# Design review of a nanobody against a Verrucomicrobiota nucleotidyltransferase family protein

The site on this Verrucomicrobiota nucleotidyltransferase family protein posed a mixed chemical problem. Aliphatic and aromatic side chains lay close to charged groups and exposed backbone, so a nanobody covering the nonpolar surface risked stripping water from polar atoms that would then need new partners.

Target sequence: MHIRGKPDRRGTRNYRNPSSGLRRGLPSLLIGANAVIMLGHIRNTIDLDLLVPEYARSEWLDLLRDLGYRFFDGAAAFAQFEPLDKTGSPVDLMFVEQSTWEKLKKGAKEMDLGGERVLLPRPEYLVALKLHAAASPTRSKPEVDWEDIRQIVRIAALDPAEESFRALILRYGGEDALAKIQSFSREK

Starting nanobody sequence: ELQLVESGGGLVQAGGSLTVSCAASGKTISNYVMGWSRQAPGKERELVAGINGGGITFYADTVKGRFTISRDNAKNTLYLQMNSLKPEDTAMYYCAADQFPFSPDGFDYWGQGTQVTVSG

Predicted structure:
Amino acid sequence: MHIRGKPDRRGTRNYRNPSSGLRRGLPSLLIGANAVIMLGHIRNTIDLDLLVPEYARSEWLDLLRDLGYRFFDGAAAFAQFEPLDKTGSPVDLMFVEQSTWEKLKKGAKEMDLGGERVLLPRPEYLVALKLHAAASPTRSKPEVDWEDIRQIVRIAALDPAEESFRALILRYGGEDALAKIQSFSREK
Amino acid sequence: ELQLVESGGGLVQAGGSLTVSCAASGKTISNYVMGWSRQAPGKERELVAGINGGGITFYADTVKGRFTISRDNAKNTLYLQMNSLKPEDTAMYYCAADQFPFSPDGFDYWGQGTQVTVSG
């Protein structure tokens, strides 16, 4: 038993933490609002969003069940979980094929989220994921995704004139998204 | 696994039109970025059109205004309408798909191709 030296370490470190996949040898990438917060953007979120490879689906489902989470909605590409204990936060898993996982994992950085080691994808890939989400016709608040994109570009100093990033923006957001992202430098 | 089969290629006169199709099976295409690439003998493969899951399209400058990509998710089929065809459009046309293509040659799934030949 780890002897309590500081209340925050014992009180904030939760062995039932759904972010514990890396410590447990399970693959995941932190995405969504928490990924933006870890880059340095201040905003609130209650959800944990993880991108995981399909080959690890059953192990992730087992981990979340063991951590006191219940599956409540999903499809082939995602699974949503709610905590049985109302003190926890919902968890969303996004499943990707192995080749996509390897592409997204390339260049990922290890970070600390609430005492757990997590992997954060490259900022350019976070922008692509946000552009994909914001373009969905069923997206309820695309303006939040756009503020997140603005902050990722600013904090990570991404250059929308750089050819590989420009091409990425065009693929996920089109010409309108490129023009909008390019305008961010004129606003700051 | 996602499988892609192209059809609709053939011989067409310069200035003419042709539609090529890509039938997908094994998985639904709605969650993929889909594209058309072409390759003429001795040339590099060129991504000429793409469409993402949200319906956003893009085109190479060489085909803008002449080619239109579209998808029918209910039929699990991708289309390329080619108008005002030129002899330099002659190539093998490949359907491609990827969940998150981060580069032009980063597509994981490819069909075997359909030949388009523009005479004149």
């Amino acid at each position: 038993m780890h002897i309590r030296g500081k209340p925050d370490r014992r009180g904030t470190r939760n062995y039932r933490n759904p972010s514990s996949g890396l410590r447990r040898g399970l693959p995941s990438l932190l995405i969504g609002a928490n990924a933006v917060i870890m880059l340095g953007h201040i905003r609130n979120t209650i959800d944990l969003d993880l991108l995981v490879p399909e080959y690890a689906r059953s192990e992730w489902l087992d981990l979340l069940r063991d951590l006191g989470y219940r599956f409540f909605d999903g499809a082939a590409a995602f699974a949503q979980f709610e905590p049985l204990d109302k003190t926890g936060s919902p968890v969303d898993l996004m499943f990707v094929e192995q080749s996509t996982w390897e592409k997204l994992k390339k260049g990922a950085k290890e970070m600390d989220l609430g005492g757990e080691r997590v992997l954060l994808p490259r900022p350019e890939y976070l922008v692509a994921l946000k552009l994909h989400a914001a373009a969905s016709p069923t997206r309820s608040k695309p303006e939040v995704d756009w503020e997140d994109i603005r902050q990722i570009v600013r904090i990570a100093a991404l250059d929308p004139a750089e050819e590989s990033f420009r091409a990425l923006i065009l693929r996920y957001g089109g010409e309108d998204a490129l023009a909008k992202i390019q305008s961010f430098s004129r606003e700051k | 696994e996602l499988q892609l089969v192209e059809s609709g290629g053939g011989l067409v006169q310069a200035g003419g039109s042709l539609t090529v199709s890509c039938a997908a099976s094994g998985k639904t295409i709605s969650n993929y970025v889909m594209g058309w690439s072409r390759q003429a003998p001795g040339k590099e493969r060129e991504l000429v059109a793409g469409i993402n899951g949200g319906g956003i399209t893009f085109y190479a400058d060489t085909v803008k205004g002449r080619f239109t990509i579209s998808r029918d998710n209910a039929k699990n089929t991708l289309y390329l309408q080619m108008n005002s065809l030129k002899p330099e459009d002659t190539a093998m046309y490949y359907c491609a798909a990827d969940q998150f293509p981060f580069s032009p040659d980063g597509f994981d799934y490819w069909g075997q191709g359909t030949q388009v030949t523009v005479s004149g």

All structures and binding effects described here were computed rather than measured. Numbering runs sequentially along each chain, without an antibody scheme.

1. Carrying P to D at position 101, the binder was predicted to bind worse than the running best, here the starting design. The backbone of this CDR3 proline had hydrogen-bonded to target R171. The mutant could not be placed reliably, but losing the ring may have loosened the loop shape that presented this bond.

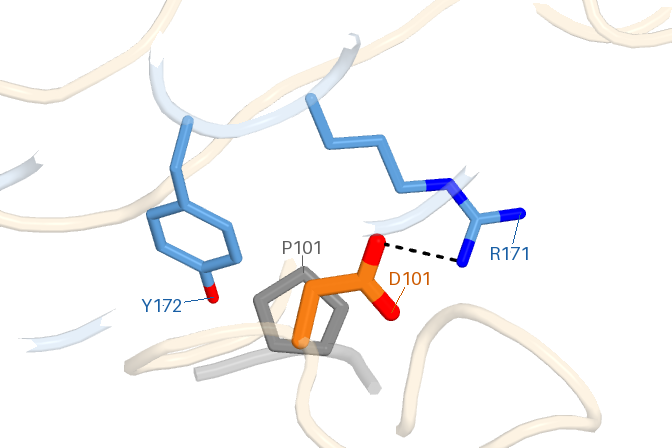
P to D at position 101 beside target R171 and Y172, with the old side chain gray, the new one orange and target residues blue. These views use one predicted model apiece and draw its polar contacts as dashes; the discussion ignores those that don't recur across predictions.

2. When F to Q at position 100 was made, predicted recognition of the target deteriorated. The CDR3 phenylalanine had rested against target M94, V96, T100, L129 and Y172. No dependable pose emerged for glutamine, whose polar amide probably suited this largely nonpolar patch poorly.

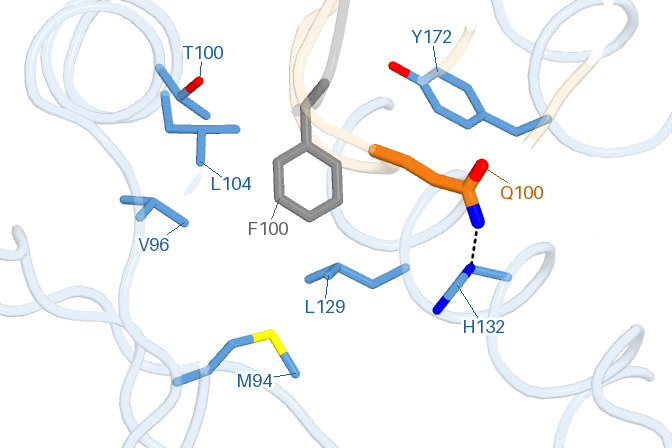
F to Q at position 100 among target M94, V96, T100, L129 and Y172.

3. The binder was modified through K to E at position 27, Q to Y at 99, F to Q at 100 and F to V at 102, and its predicted affinity fell sharply. Binder K27, in CDR1, had formed a salt bridge with target E97, binder Q99 had hydrogen-bonded to target E97 and T100, and both phenylalanines had covered nonpolar surface. Charge repulsion and lost packing were plausible causes, although the mutant's pose was uncertain.

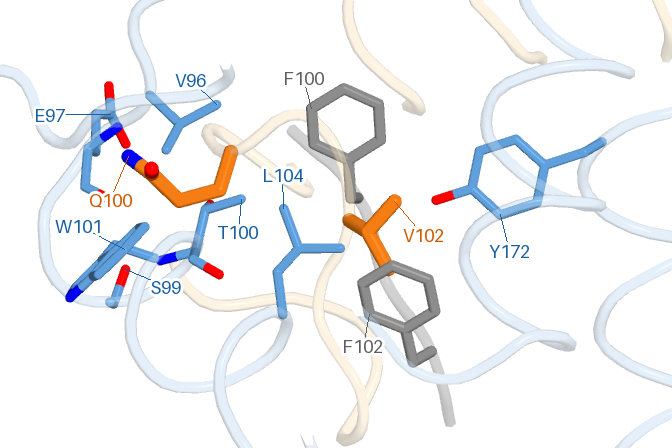
F to V at position 102 and F to Q at 100, overlaid on the earlier pose near target V96, L104 and Y172.

4. The complex with the mutant bearing S to G at position 103 was computed to be about as tight as the running best. The CDR3 serine had only grazed target R171. Glycine made a backbone hydrogen bond to that residue, but binder F100 lost contact with target V96, perhaps cancelling the gain. The mutation was not kept.

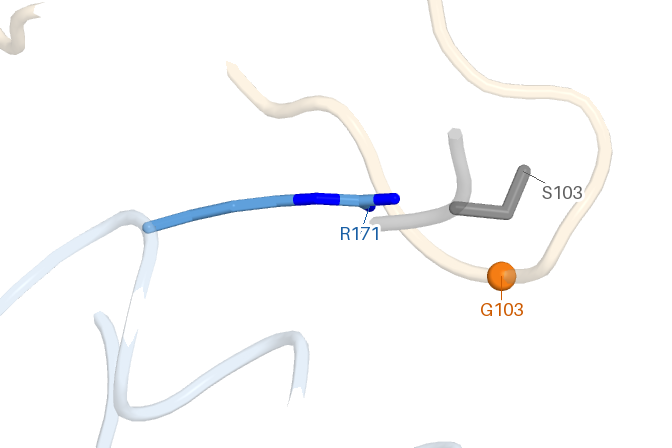
S to G at position 103 beside target R171.

5. Carrying D to L at position 108, the binder was predicted to bind far worse than the running best. This CDR3 aspartate had hydrogen-bonded to target S99 and paired with the charge of target K103. A leucine side chain could do neither, which probably explained the loss, though no trustworthy pose was obtained.

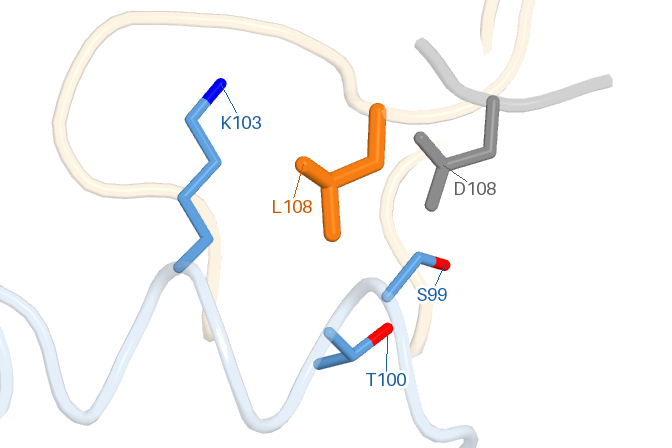
D to L at position 108 near target S99, T100 and K103.

6. When K to L at position 27, I to V at 56, D to G at 98 and Q to Y at 99 were made, modelled recognition deteriorated. The replaced residues had supplied salt bridges to target E97 and K103, a hydrogen bond to target T100 and packing against target G173. The mutant's placement was unresolved, and no single mutation could be blamed.

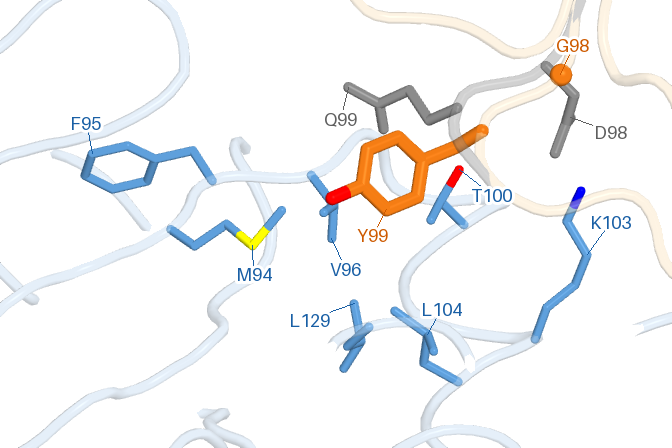
Q to Y at position 99 and D to G at 98, overlaid on the earlier pose near target V96, T100 and K103.

7. The binder was modified through I to L at position 56, and its predicted affinity held about steady. In CDR2, the similarly sized leucine kept the contact with target G173 and reached the adjacent G174, while binder N52 lost its hydrogen bond to the backbone of target R171. The starting design remained the running best.

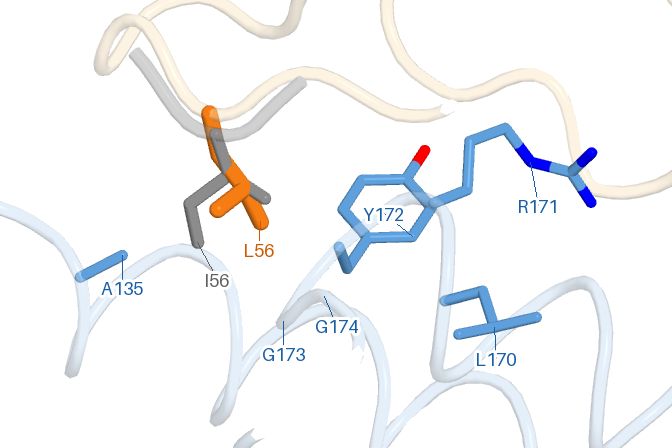
I to L at position 56 near target R171, G173 and G174.

8. The complex with the mutant bearing F to S at position 100, F to W at 102, D to N at 108 and Y to H at 109 was computed to be less tight than the running best. These CDR3 mutations altered nonpolar packing residues, removed a charge facing target K103 and replaced a hydrogen-bond partner of target E97. No reliable pose was found, and their effects could not be separated.

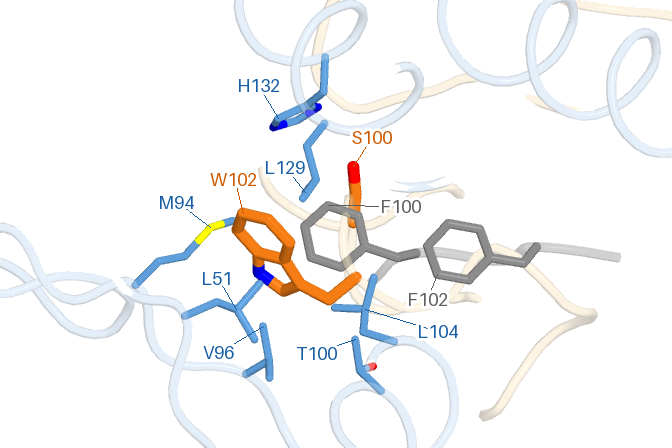
F to W at position 102 and F to S at 100, overlaid on the earlier pose near target M94, L104 and L129.

9. Carrying F to V at position 100, the binder was predicted to bind better and became the running best. Valine left the phenylalanine's broad patch and lay against target H132 as the pose shifted. Binder D98 gained a salt bridge to target R171 and a hydrogen bond to target Y172, and binder P101 met target V96, while binder Y32, N52 and I56 lost contacts. The benefit may have come from this rearrangement more than from valine's own packing.

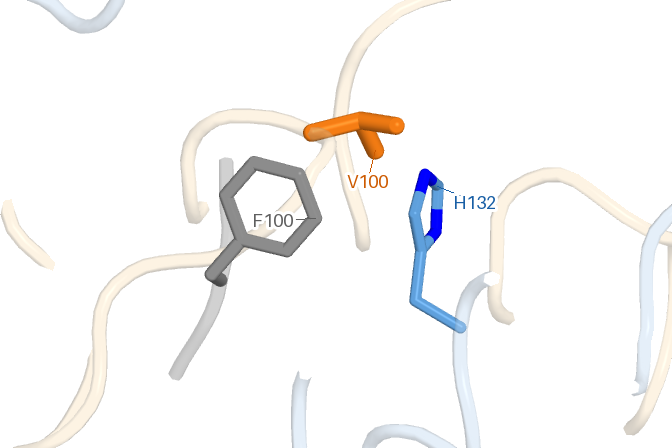
F to V at position 100 beside target H132, with the old binder overlaid on the new pose.

10. When N to A at position 52, V to F at 100, S to D at 103 and G to D at 106 were made, predicted recognition improved, and all were carried forward. The pose moved again, setting the restored phenylalanine against target M94, T100, L129, H132 and Y172. Binder D106 lay against target K103 and made a backbone hydrogen bond to it, while binder positions 52, 98 and 103 gave up hydrogen bonds to target Y172. Credit belonged to the combination.

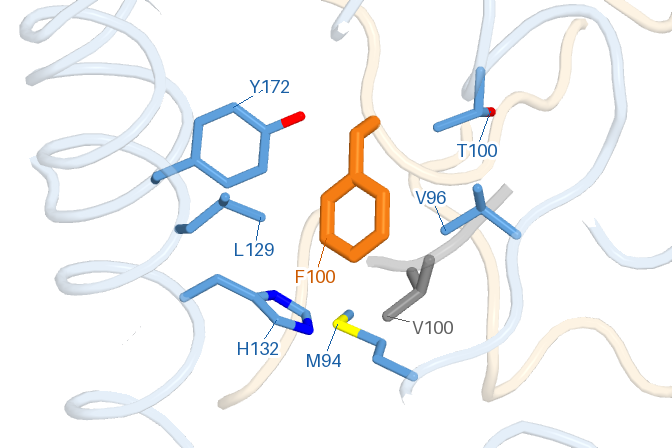
V to F at position 100 near target M94, L129, H132 and Y172, with the old binder overlaid on the new pose.

11. The binder was modified through A to Q at position 52, and its computed affinity was essentially unchanged. The CDR2 alanine had scarcely reached target R171, whereas glutamine hydrogen-bonded to the backbone of target Y172. That bond may only have repaid the cost of ordering and desolvating the amide. Alanine stayed.

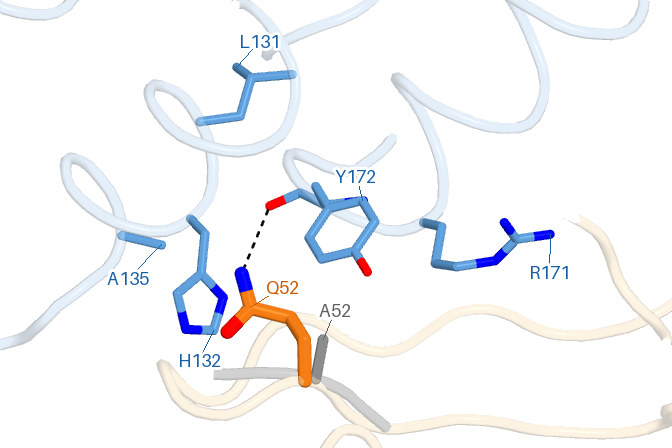
A to Q at position 52 near target H132, R171 and Y172.

12. The complex with the mutant bearing F to L at position 102 was predicted to be tighter, making this the running best. Leucine retained the packing against target K103, L104, Y125 and L168. A backbone hydrogen bond to target R171 passed from binder position 102 to 103, and binder Q99 traded some packing for a bond to the backbone of target F95. The smaller hydrophobic side chain may have let CDR3 settle more comfortably.

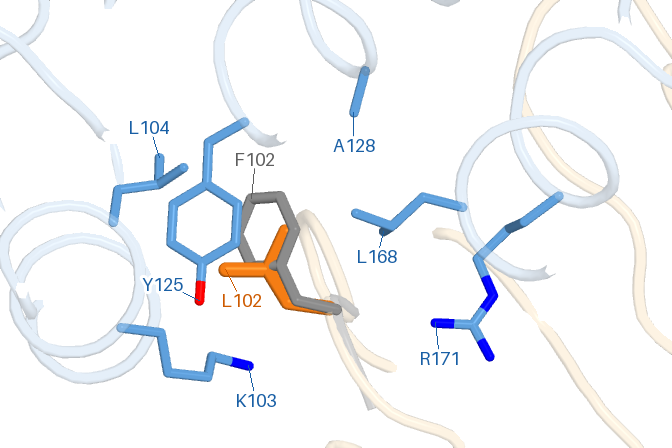
F to L at position 102 among target K103, L104, Y125 and L168.

13. Carrying I to N at position 56, the binder was predicted to bind worse than the running best. Isoleucine had covered target A135, Y172 and G173, whereas asparagine hydrogen-bonded to the backbone of target L170 and R171. CDR3 also lost contacts with target F95 and R171. The new polar bonds apparently did not make up for these losses.

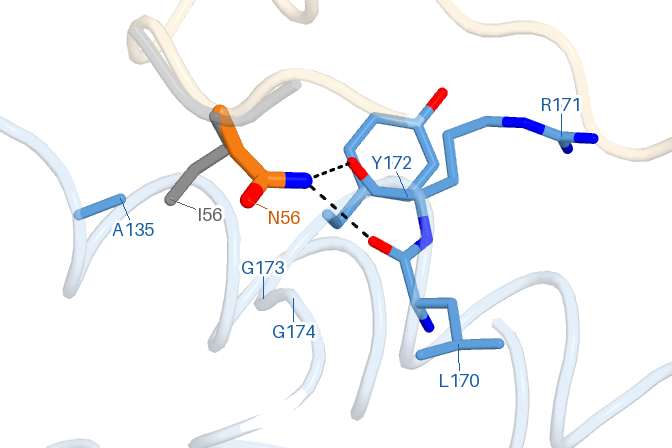
I to N at position 56 near target A135, L170, R171, Y172 and G173.

14. When F to Y at position 58 was made, modelled recognition continued much as before. The CDR2 phenylalanine had leaned on target R171, while tyrosine found no consistent partner, suggesting that this contact contributed little. Phenylalanine was retained.

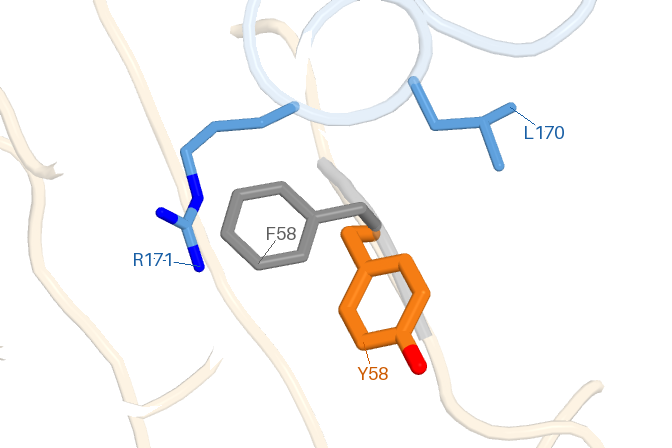
F to Y at position 58 beside target L170 and R171.

15. The binder was modified through G to S at position 53, G to L at 54, D to Q at 98 and F to Y at 100, and its predicted affinity fell steeply. The CDR2 glycines had skimmed the surface around target A135, binder D98 had paired with target K103, and binder F100 had occupied a largely nonpolar patch. Crowding, lost charge or a buried hydroxyl could each have contributed, but no credible pose distinguished them.

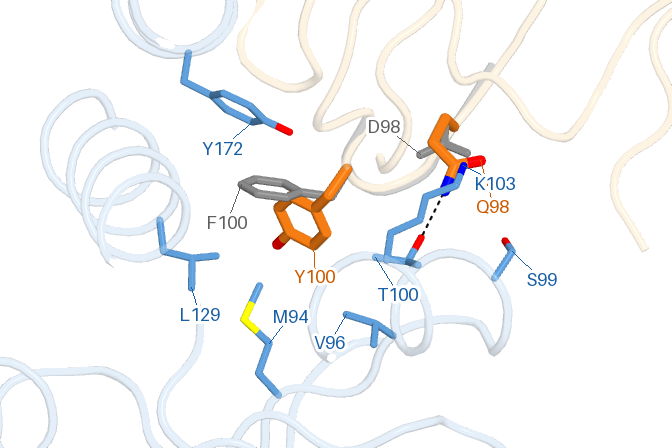
F to Y at position 100 and D to Q at 98 near target K103, L129 and Y172.

16. The complex with the mutant bearing F to P at position 58 was computed to be about as tight as the running best. Proline only brushed target L170 and R171, while binder F107 gained contact with that arginine, possibly compensating. The aromatic ring again seemed dispensable, but the mutation was not adopted.

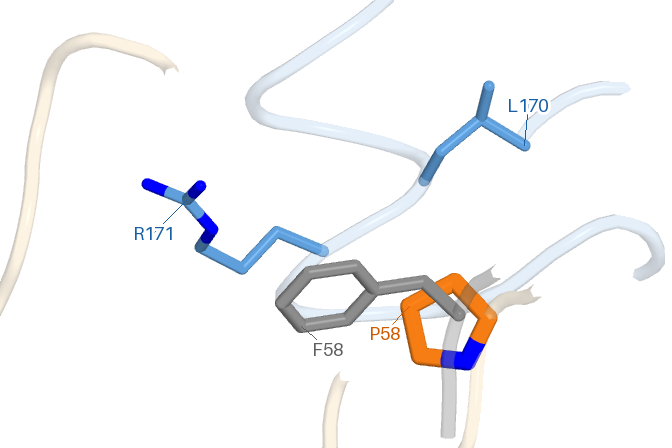
F to P at position 58 beside target L170 and R171.

17. Carrying I to N at position 56, P to A at 101, L to P at 102 and D to S at 103, the binder was predicted to bind worse than the running best. Alanine preserved the backbone hydrogen bonds to target R171 and Y172, but the new proline lacked leucine's contacts with target L104 and L168, and serine hardly met target R171. The asparagine had already been unfavorable alone, so the CDR3 mutations' share remained unclear.

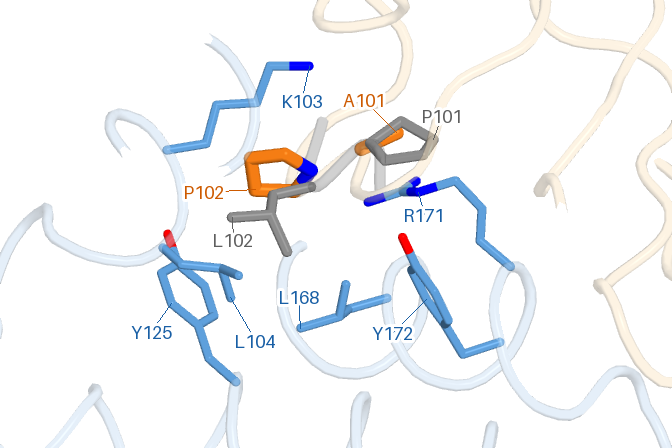
L to P at position 102 and P to A at 101 near target L104, Y125, L168 and R171.

The best design overall was mutant 12, with a confidently modelled interface and far better predicted binding than the start. Its net mutations were N to A at position 52, F to L at 102, S to D at 103 and G to D at 106.

Final nanobody sequence: ELQLVESGGGLVQAGGSLTVSCAASGKTISNYVMGWSRQAPGKERELVAGIAGGGITFYADTVKGRFTISRDNAKNTLYLQMNSLKPEDTAMYYCAADQFPLDPDDFDYWGQGTQVTVSG

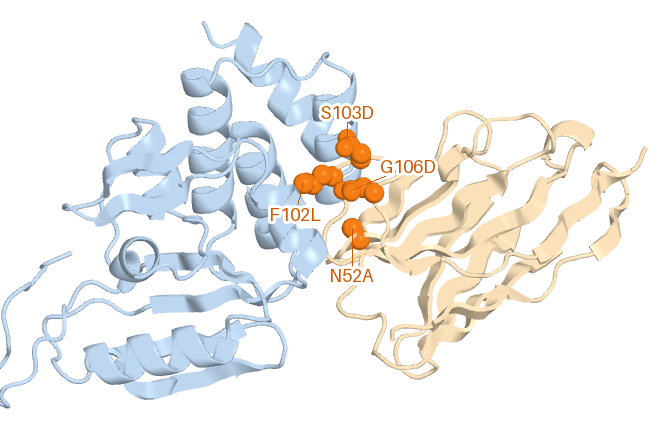
The whole final complex, with the target pale blue, the binder pale orange and side chains that differ from the start as orange spheres.

The predictions favored a nonpolar CDR3 center surrounded by polar partners. Binder F100 covered target L104, A128, L129, H132 and Y172, although valine had outperformed it in the starting background with a shifted pose. Leucine was preferred to phenylalanine at binder position 102, and proline at 101 presented its backbone to target R171 and Y172. Around this center, acidic binder D98 and D106 paired with target K103, binder Q99 and D108 hydrogen-bonded to target T100 and S99 respectively, and binder K27, Y32 and Y109 engaged target E97. Of these polar residues, only D108 was mutated alone.

In CDR2, the predictions favored an aliphatic side chain at position 56 and tolerated variation at 52 and 58. They argued against glutamine at binder position 100, aspartate at 101, leucine in place of the aspartate at 108, and trading the nonpolar packing at 56 for hydrogen bonds.